User: How does a nanobody grip a surface where greasy aromatic rings sit among charged side chains that prefer water? That is the problem posed by this site on an SH3 domain-containing protein.

Target: MNQYVVIKPHHSTYPDPITLKTGDKVIYGKEDTEYPNWIFCTSPSGKKGWVPKQILSQDKRPHFATVSEDYSAHELTVEAGETLTGLRQLNEWTFCRRDTGEEGWIPDSCIKKIT

Starting nanobody: QVQLVESGGALVQPGGSLRLSCAASGFISSIRLMRWYRQAPGKEREWVAGIYLSSGSTSYEDSVEGRFTISRDDARNTVYLQMNSLKPEDTAVYYCAARVFPLSEPDKLYWGQGTQVTVSS

This is the structural model for those sequences.
């Protein structure tokens, strides 16, 4: 696992992010043209958010996909100088864990690898 | 919340040059793309130029390509539009826009208040 230092603060403004479990069916929406491989999805509960294309398997029915792994769109709120453990990088975002155990996404532009 | 402040608009003669600035403040870490738009009297607002902040890639509307240059100063959170070889048809209010990409909502576009550029003899 890689260690990162926060070089620009990041503030999460979305307290109730889309959360998905393996096997969930979602409405498969648009892909972001400037941030490739992020698909705007609607969950069974009606929550909306960007989901990595890599964890979506398109259904035979048009505009639907099946989620292949658990996912949360939660973003961390962090300050410059904070150290994070990188767990997974996808599509210019890194899923990190802070020392408190909180996990969430940070834009890669906000962090720098230190190991 | 993202706030954008444009500056540098002025009256210039045809063939002249101007540099516009757009300073961003607030929660700027989510800004992915900065764009310039313009709106001439009686016309729709049109896209002029854009810069993708992760890669630095730039793009231009055909009528300004080769004359206008978008650039950035990351330390000052500022984007510039250098406008050369100005023509009367470039007369417009120029708007800065920032595209934000939060994971939980559709992309959002924040706008500045605009700065007037007038090209006339």
């Amino acid at each position: 696992m890689n260690q990162y230092v926060v070089i620009k603060p990041h503030h999460s403004t979305y307290p109730d992010p889309i959360t998905l479990k393996t096997g969930d069916k979602v409405i498969y929406g648009k892909e972001d043209t400037e941030y490739p491989n992020w698909i705007f999805c609607t969950s069974p509960s009606g929550k909306k958010g960007w989901v990595p294309k890599q964890i979506l398997s398109q259904d035979k029915r048009p505009h639907f996909a099946t989620v292949s792994e658990d996912y949360s769109a939660h973003e961390l709120t962090v300050e410059a100088g904070e150290t994070l453990t990188g767990l997974r990088q996808l599509n210019e975002w890194t899923f990190c864990r802070r020392d408190t155990g909180e996990e969430g996404w940070i834009p890669d532009s906000c962090i720098k690898k230190i190991t | 919340q993202v706030q954008l402040v444009e500056s540098g608009g002025a009256l210039v003669q045809p063939g002249g040059s101007l540099r516009l600035s757009c300073a961003a403040s607030g929660f700027i870490s989510s800004i992915r793309l900065m764009r310039w738009y313009r709106q001439a009297p009686g016309k729709e607002r049109e896209w002029v130029a854009g810069i993708y902040l992760s890669s630095g890639s730039t793009s231009y509307e055909d009528s300004v390509e080769g004359r206008f240059t978008i650039s950035r100063d990351d330390a000052r959170n500022t984007v510039y539009l250098q406008m050369n070889s100005l023509k009367p048809e470039d007369t417009a209010v120029y708007y800065c826009a920032a595209r934000v990409f939060p994971l939980s909502e559709p992309d959002k576009l924040y706008w500045g208040q605009g700065t007037q550029v007038t090209v006339s003899s």

Model: It has to cover nonpolar surface while giving any polar group it buries a partner. The structures and binding outcomes here are all computational predictions, with no measurements behind them. Residues are numbered sequentially along each chain, without an antibody numbering scheme.

User: In the first trial, is there any binding benefit from S30R?

Model: None; it's a predicted liability. The binder's S30, in CDR1, only grazes target H10. With the much longer arginine, no reliable bound arrangement emerges, so the contacts cannot explain the decline. The start remains the running best.

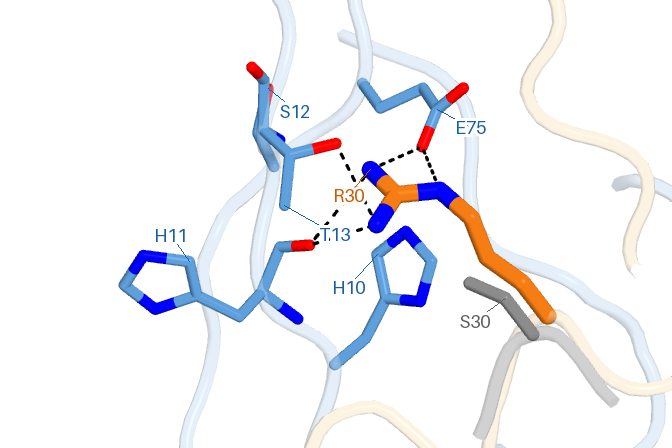
S30R near target H10, H11 and E75, with the old side chain gray, the new one orange and target residues blue. Dashes in these pictures mark polar contacts in a single prediction; the discussion ignores those that don't recur across predictions.

User: I'm tempted to drop R32M from the panel. Would that mean missing a better binder?

Model: No, it's predicted to bind about the same. The binder's R32, in CDR1, rests against target Y35, and methionine does likewise, suggesting that this contact needs no charge. Binder E105 also gains a hydrogen bond to target Y14, but the substitution isn't kept.

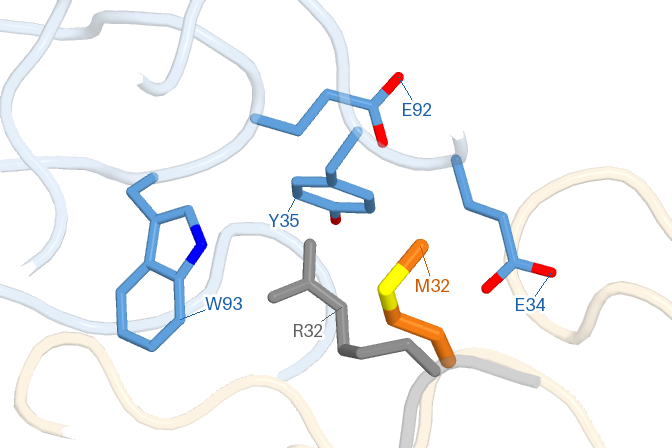
R32M beside target E34, Y35 and E92.

User: Does L103V improve binding to the target?

Model: No, it makes predicted binding worse. L103, in the binder's CDR3, nestles against target W38, E75, W93 and W105, while its backbone hydrogen-bonds to target W50 and E75. The valine variant cannot be placed with confidence; its shorter side chain may not reach those tryptophans.

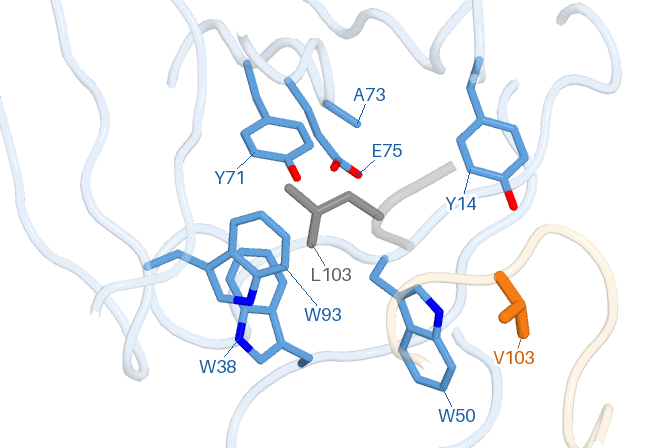
L103V laid onto the earlier design's pose, among target W38, W50, E75 and W93.

User: Is P106N an upgrade or a downgrade?

Model: A predicted downgrade. The binder's P106 lies against target F40, and the asparagine variant has no dependable pose. Proline plausibly provides both a nonpolar face for that ring and stiffness for CDR3, which a polar, more flexible residue would lose.

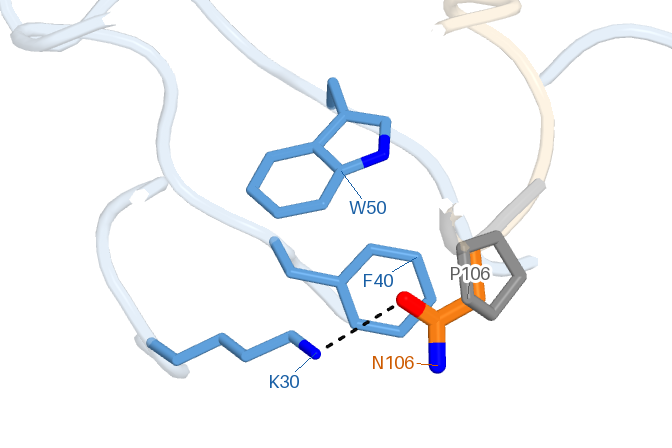
P106N near target K30, F40 and W50.

User: Would L103Y bind better or worse than the running best?

Model: Worse, by prediction. Leucine's fit among the target tryptophans gives way to an uncertain pose. Since smaller valine and larger tyrosine both lose, the pocket seems selective for size and shape.

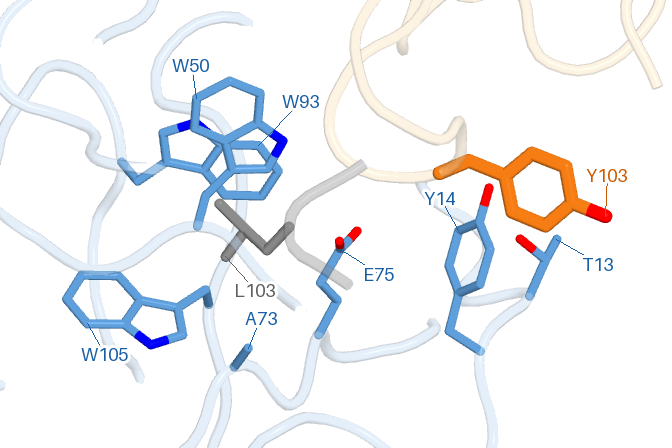
L103Y laid onto the earlier design's pose, near target W50, E75, W93 and W105.

User: Where does F101A land relative to the running best?

Model: Below it in the predictions. The binder's F101, in CDR3, contacts target D32, W38, W50 and W93. The alanine variant's placement is unresolved, but a methyl group probably leaves much of that aromatic surface uncovered.

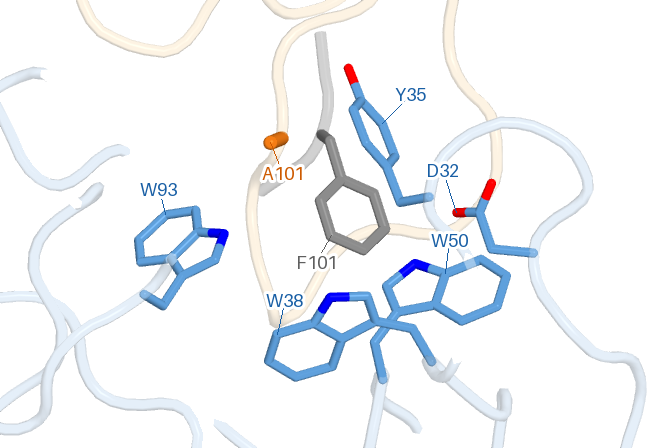
F101A among target D32, W38, W50 and W93.

User: Any binding benefit from D107I?

Model: Yes, a large predicted benefit. The binder's D107, in CDR3, forms a salt bridge with target K30; isoleucine instead leans on target D32 and W50. Elsewhere, binder R32 gains a salt bridge to target E92, and binder F101 loses contact with target D32. Covering tryptophan while removing a negative charge near an aspartate likely outweighs the lost ion pair. This becomes the running best.

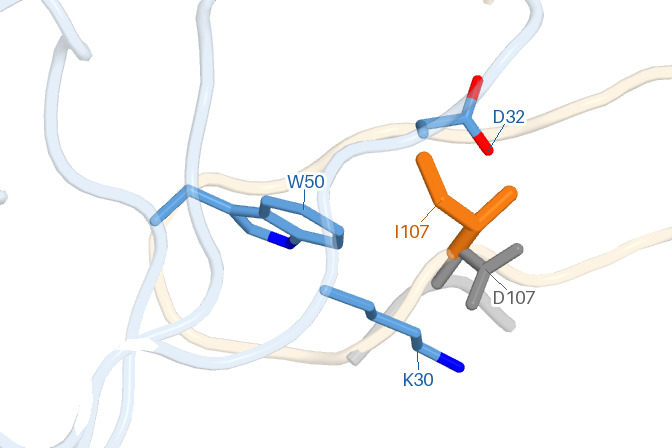
D107I beside target K30, D32 and W50.

User: If I drop R32F+L103P from the panel, do I miss a better binder?

Model: No, drop it; predicted binding declines sharply. In the running best, R32 touches target Y35 and pairs with target E92, while L103 fills the tryptophan pocket. The variant yields no trustworthy pose, and this trial alone cannot divide the blame.

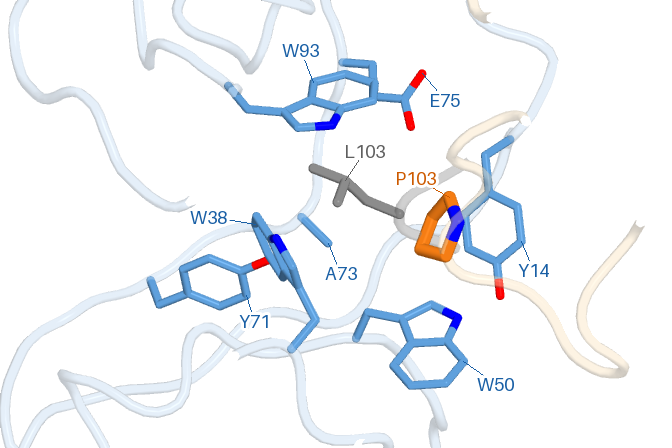
L103P, from R32F+L103P, among target W38, W50, E75 and W93.

User: Does L103P alone improve binding?

Model: No, it makes predicted binding far worse. Proline keeps the backbone hydrogen bond with target W50 and touches target A73, but loses leucine's contact with target W105 and backbone bond to target E75. Binder F101 also parts from target W93. The compact ring apparently cannot replace leucine's reach and backbone geometry, which could account for the preceding loss too.

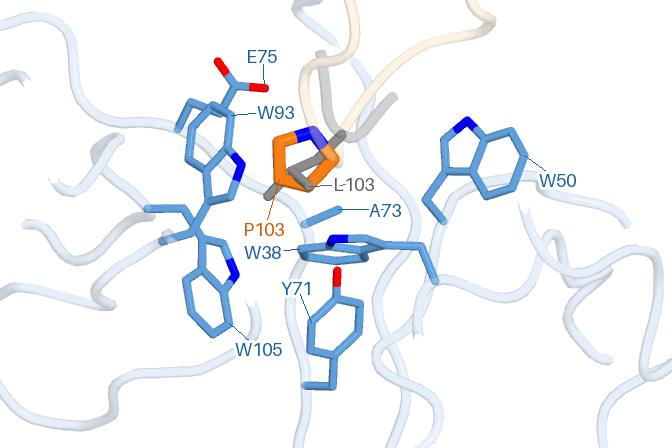
L103P near target W50, A73, E75 and W105.

User: For binding, is S30R+S55H an upgrade or a downgrade?

Model: A predicted upgrade, and both substitutions carry forward. Where binder S30 only brushes target H10 and E75, arginine lies against H10, forms a salt bridge with E75 and hydrogen-bonds to the target's H11 backbone. In CDR2, S55 has no lasting contact, and histidine just skims target E92. The contacts point toward arginine, yet S30R alone hurts the starting design, so the gain may depend on S55H or on the D107I background.

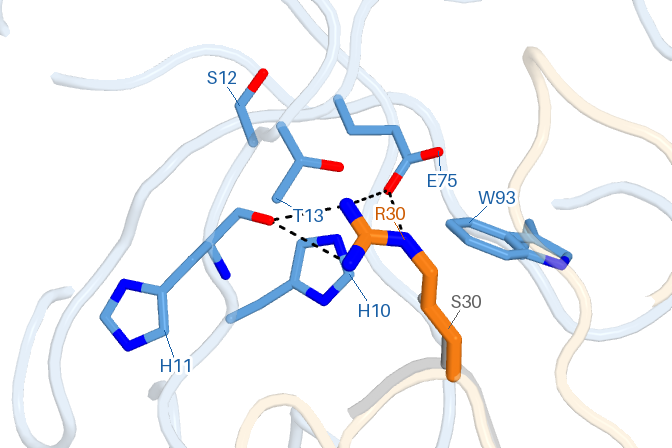
S30R, from S30R+S55H, near target H10, H11, E75 and W93.

User: Would F27H+I31F bind better or worse than the running best?

Model: Worse, as modelled. In CDR1, F27 touches target H11 and T13, whereas histidine retains only H11. Binder position 31 makes no persistent contact with either side chain, and binder I107 loses target D32. Reduced packing or a disturbed loop could be responsible; neither substitution is isolated.

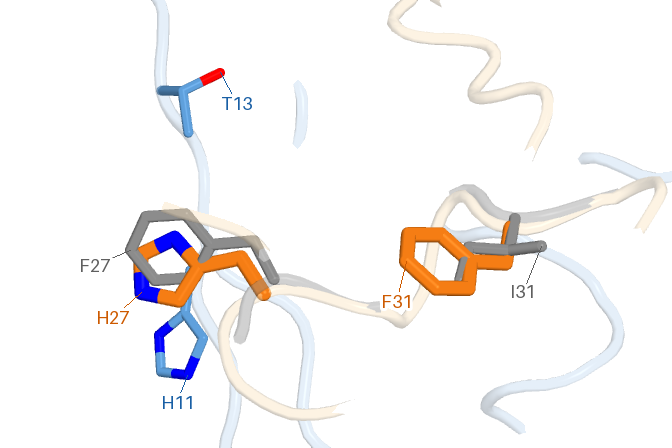
F27H+I31F with target H11 and T13.

User: Where does S29A land?

Model: Far below the running best in predicted binding. The binder's S29 sits against target H10 and hydrogen-bonds to it. Alanine loses both interactions, making a backbone hydrogen bond to target S109 instead. The small hydroxyl appears important for positioning CDR1.

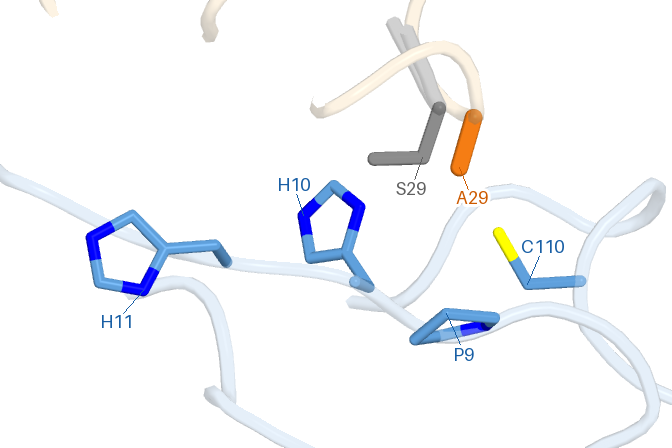
S29A near target P9, H10, H11 and C110.

User: Any binding benefit from S54E+E105P?

Model: None; the pair is a large predicted liability. Binder S54 hydrogen-bonds to target E92, while binder E105 bonds to target Y14 and, through its backbone, target W50. No convincing pose emerges for the variant. Glutamate might repel E92, and proline might distort CDR3, but their effects aren't separated.

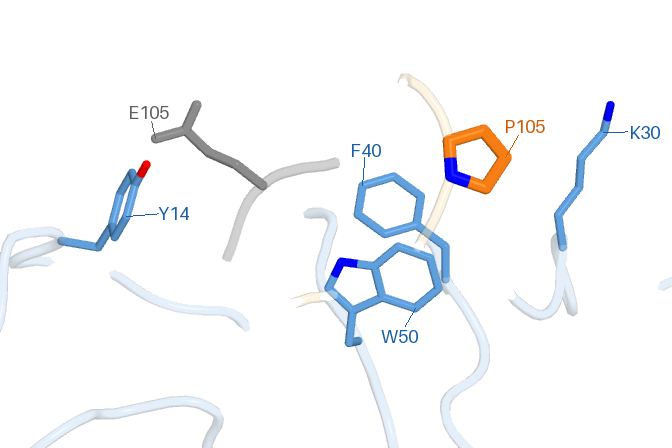
E105P, with the variant laid onto the earlier design's pose, near target Y14, F40 and W50.

User: I'm tempted to drop E105M. Would I be missing a better binder?

Model: No, predicted binding declines. Methionine preserves the packing against target Y14 and the backbone bond to target W50, but lacks glutamate's hydrogen bond to Y14. That suggests the polar tip contributes something beyond length.

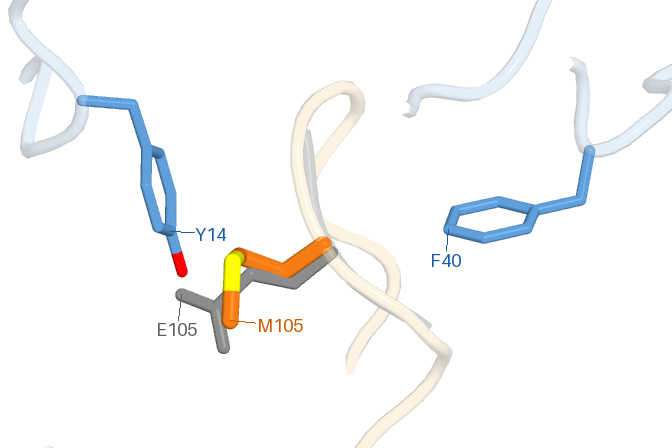
E105M beside target Y14 and F40.

User: Does S54R improve binding?

Model: No, it's predicted to be roughly neutral. Serine's hydrogen bond to target E92 is replaced by packing against that residue and a salt bridge with target D108. The exchange seems to balance out, so the binder keeps S54.

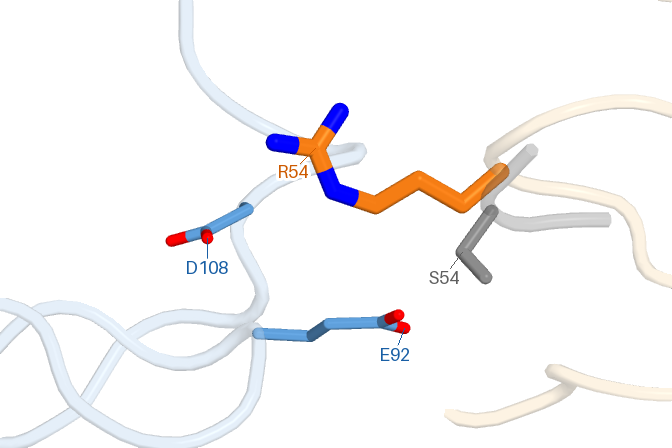
S54R near target E92 and D108.

User: Is R30Y an upgrade or a downgrade?

Model: Neither; a sideways move in the predictions. Tyrosine gives up arginine's salt bridge with target E75 and bond to the target's H11 backbone. In return it hydrogen-bonds to E75 and spreads against target H10, Y14, E75 and W93. Broader packing may offset the lost charge. The binder's R30 stays.

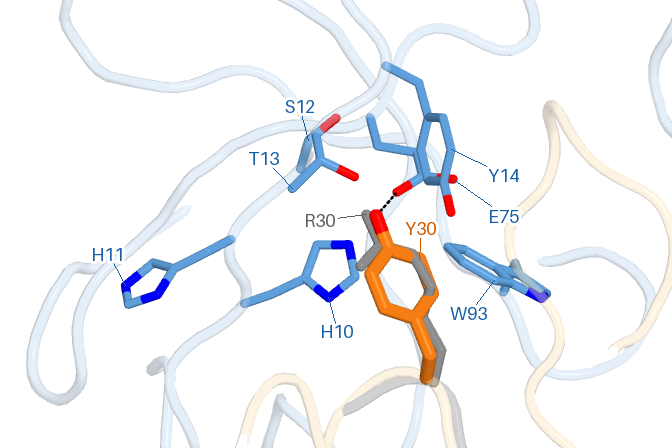
R30Y among target H10, Y14, E75 and W93.

User: Would I31V+R32S bind better or worse?

Model: It's expected to bind worse than the running best. Binder R32 now hydrogen-bonds to target Y35 and the target's E92 backbone, besides its salt bridge with E92. Serine retains only the packing against Y35. That is a plausible cause, although I31V, with no stable target contact before or after, could affect the loop.

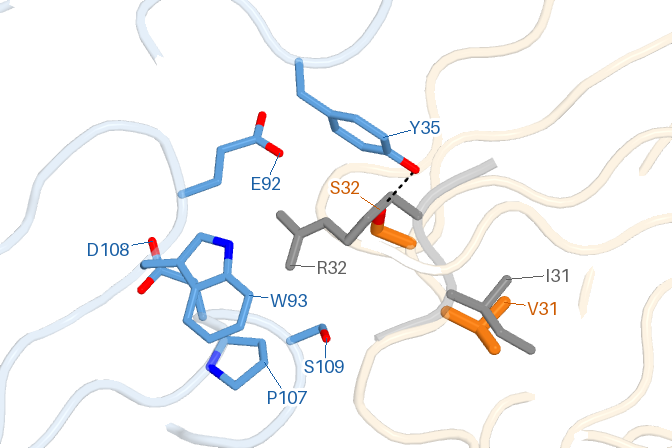
I31V+R32S near target Y35, E92 and W93.

User: Where does R32F alone land relative to the running best?

Model: Above it, by prediction, and it carries forward. Phenylalanine surrenders arginine's polar bonds and lies against target E34 as well as Y35. Binder L103 gains contact with target A73, while binder R99 loses its packing against target E34. A broad ring may suit this patch better than a flexible charge. The result also points to L103P as the problem in R32F+L103P, though the background differs.

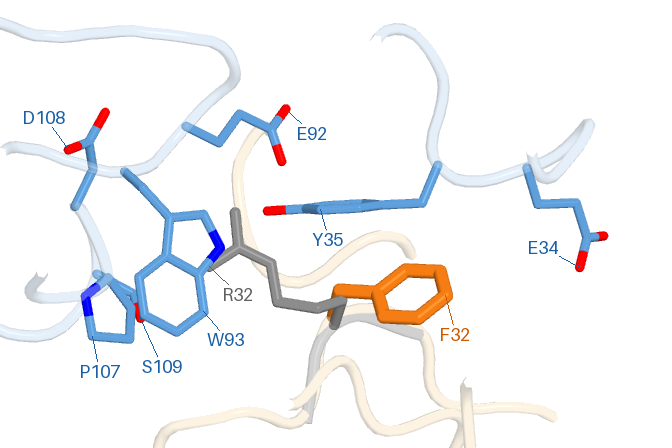
R32F beside target E34, Y35 and E92.

User: Any binding benefit from R99Y?

Model: None; it's a large predicted liability. The binder's R99, in CDR3, forms salt bridges with target D32 and E34, whereas tyrosine finds no lasting partner. The pose shifts, binder Y52 loses its hydrogen bond to the target's E34 backbone, and binder I107 leaves target W50. The positive charge probably holds the neighboring contacts in register.

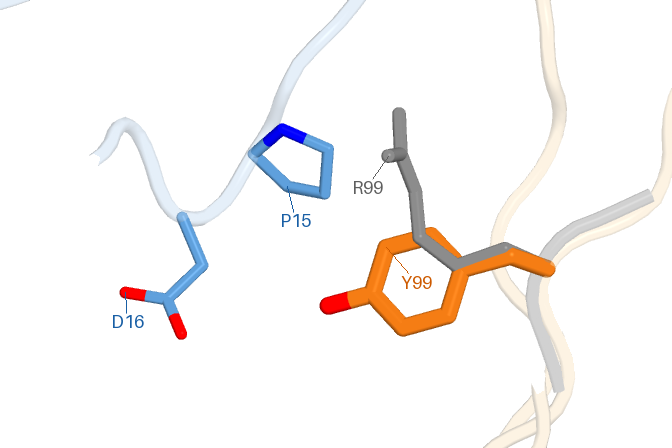
R99Y with the old binder laid onto the new pose, near target P15 and D16.

User: Which design ranks highest overall?

Model: The one carrying S30R+R32F+S55H+D107I. It is predicted to bind far better than the start, with a confidently modelled interface.

Its sequence: QVQLVESGGALVQPGGSLRLSCAASGFISRIFLMRWYRQAPGKEREWVAGIYLSHGSTSYEDSVEGRFTISRDDARNTVYLQMNSLKPEDTAVYYCAARVFPLSEPIKLYWGQGTQVTVSS

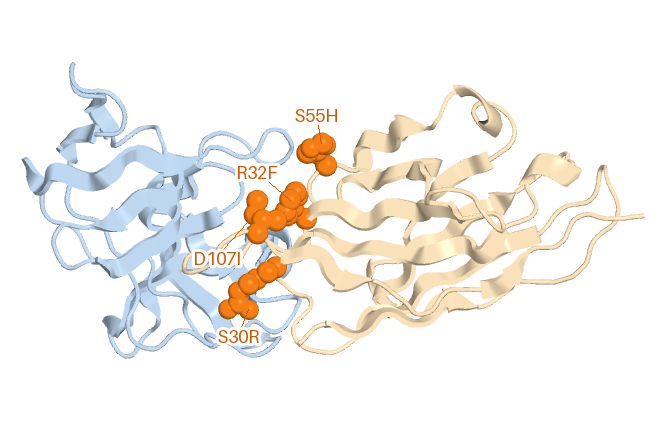
The whole final complex, with the target pale blue, the binder pale orange and side chains that differ from the start as orange spheres.

User: So what does this target want from a binder?

Model: The predictions favor a well-fitted nonpolar CDR3 over the target's aromatic residues: binder F101 and L103 among the tryptophans, P106 against target F40, and I107 against target W50. Around these, they favor specific polar partners: binder R99 for target D32 and E34, the hydroxyl of binder S29 for target H10, and binder E105 beside target Y14.

In CDR1, phenylalanine is favored at position 32, and arginine or tyrosine serves about equally at 30, reaching target E75. Binder position 54 accepts serine or arginine. Support for binder F27 and H55 comes only from paired substitutions.

The predictions argue against valine, tyrosine or proline at binder position 103, alanine at 101, asparagine at 106 and aspartate at 107. They also disfavor removing the hydroxyl at 29 or the charge at 99 or 105. A salt bridge is best judged by its surroundings: those at binder positions 32 and 107 can be traded for nonpolar packing, while the acidic patch facing position 99 appears to need its positive partner.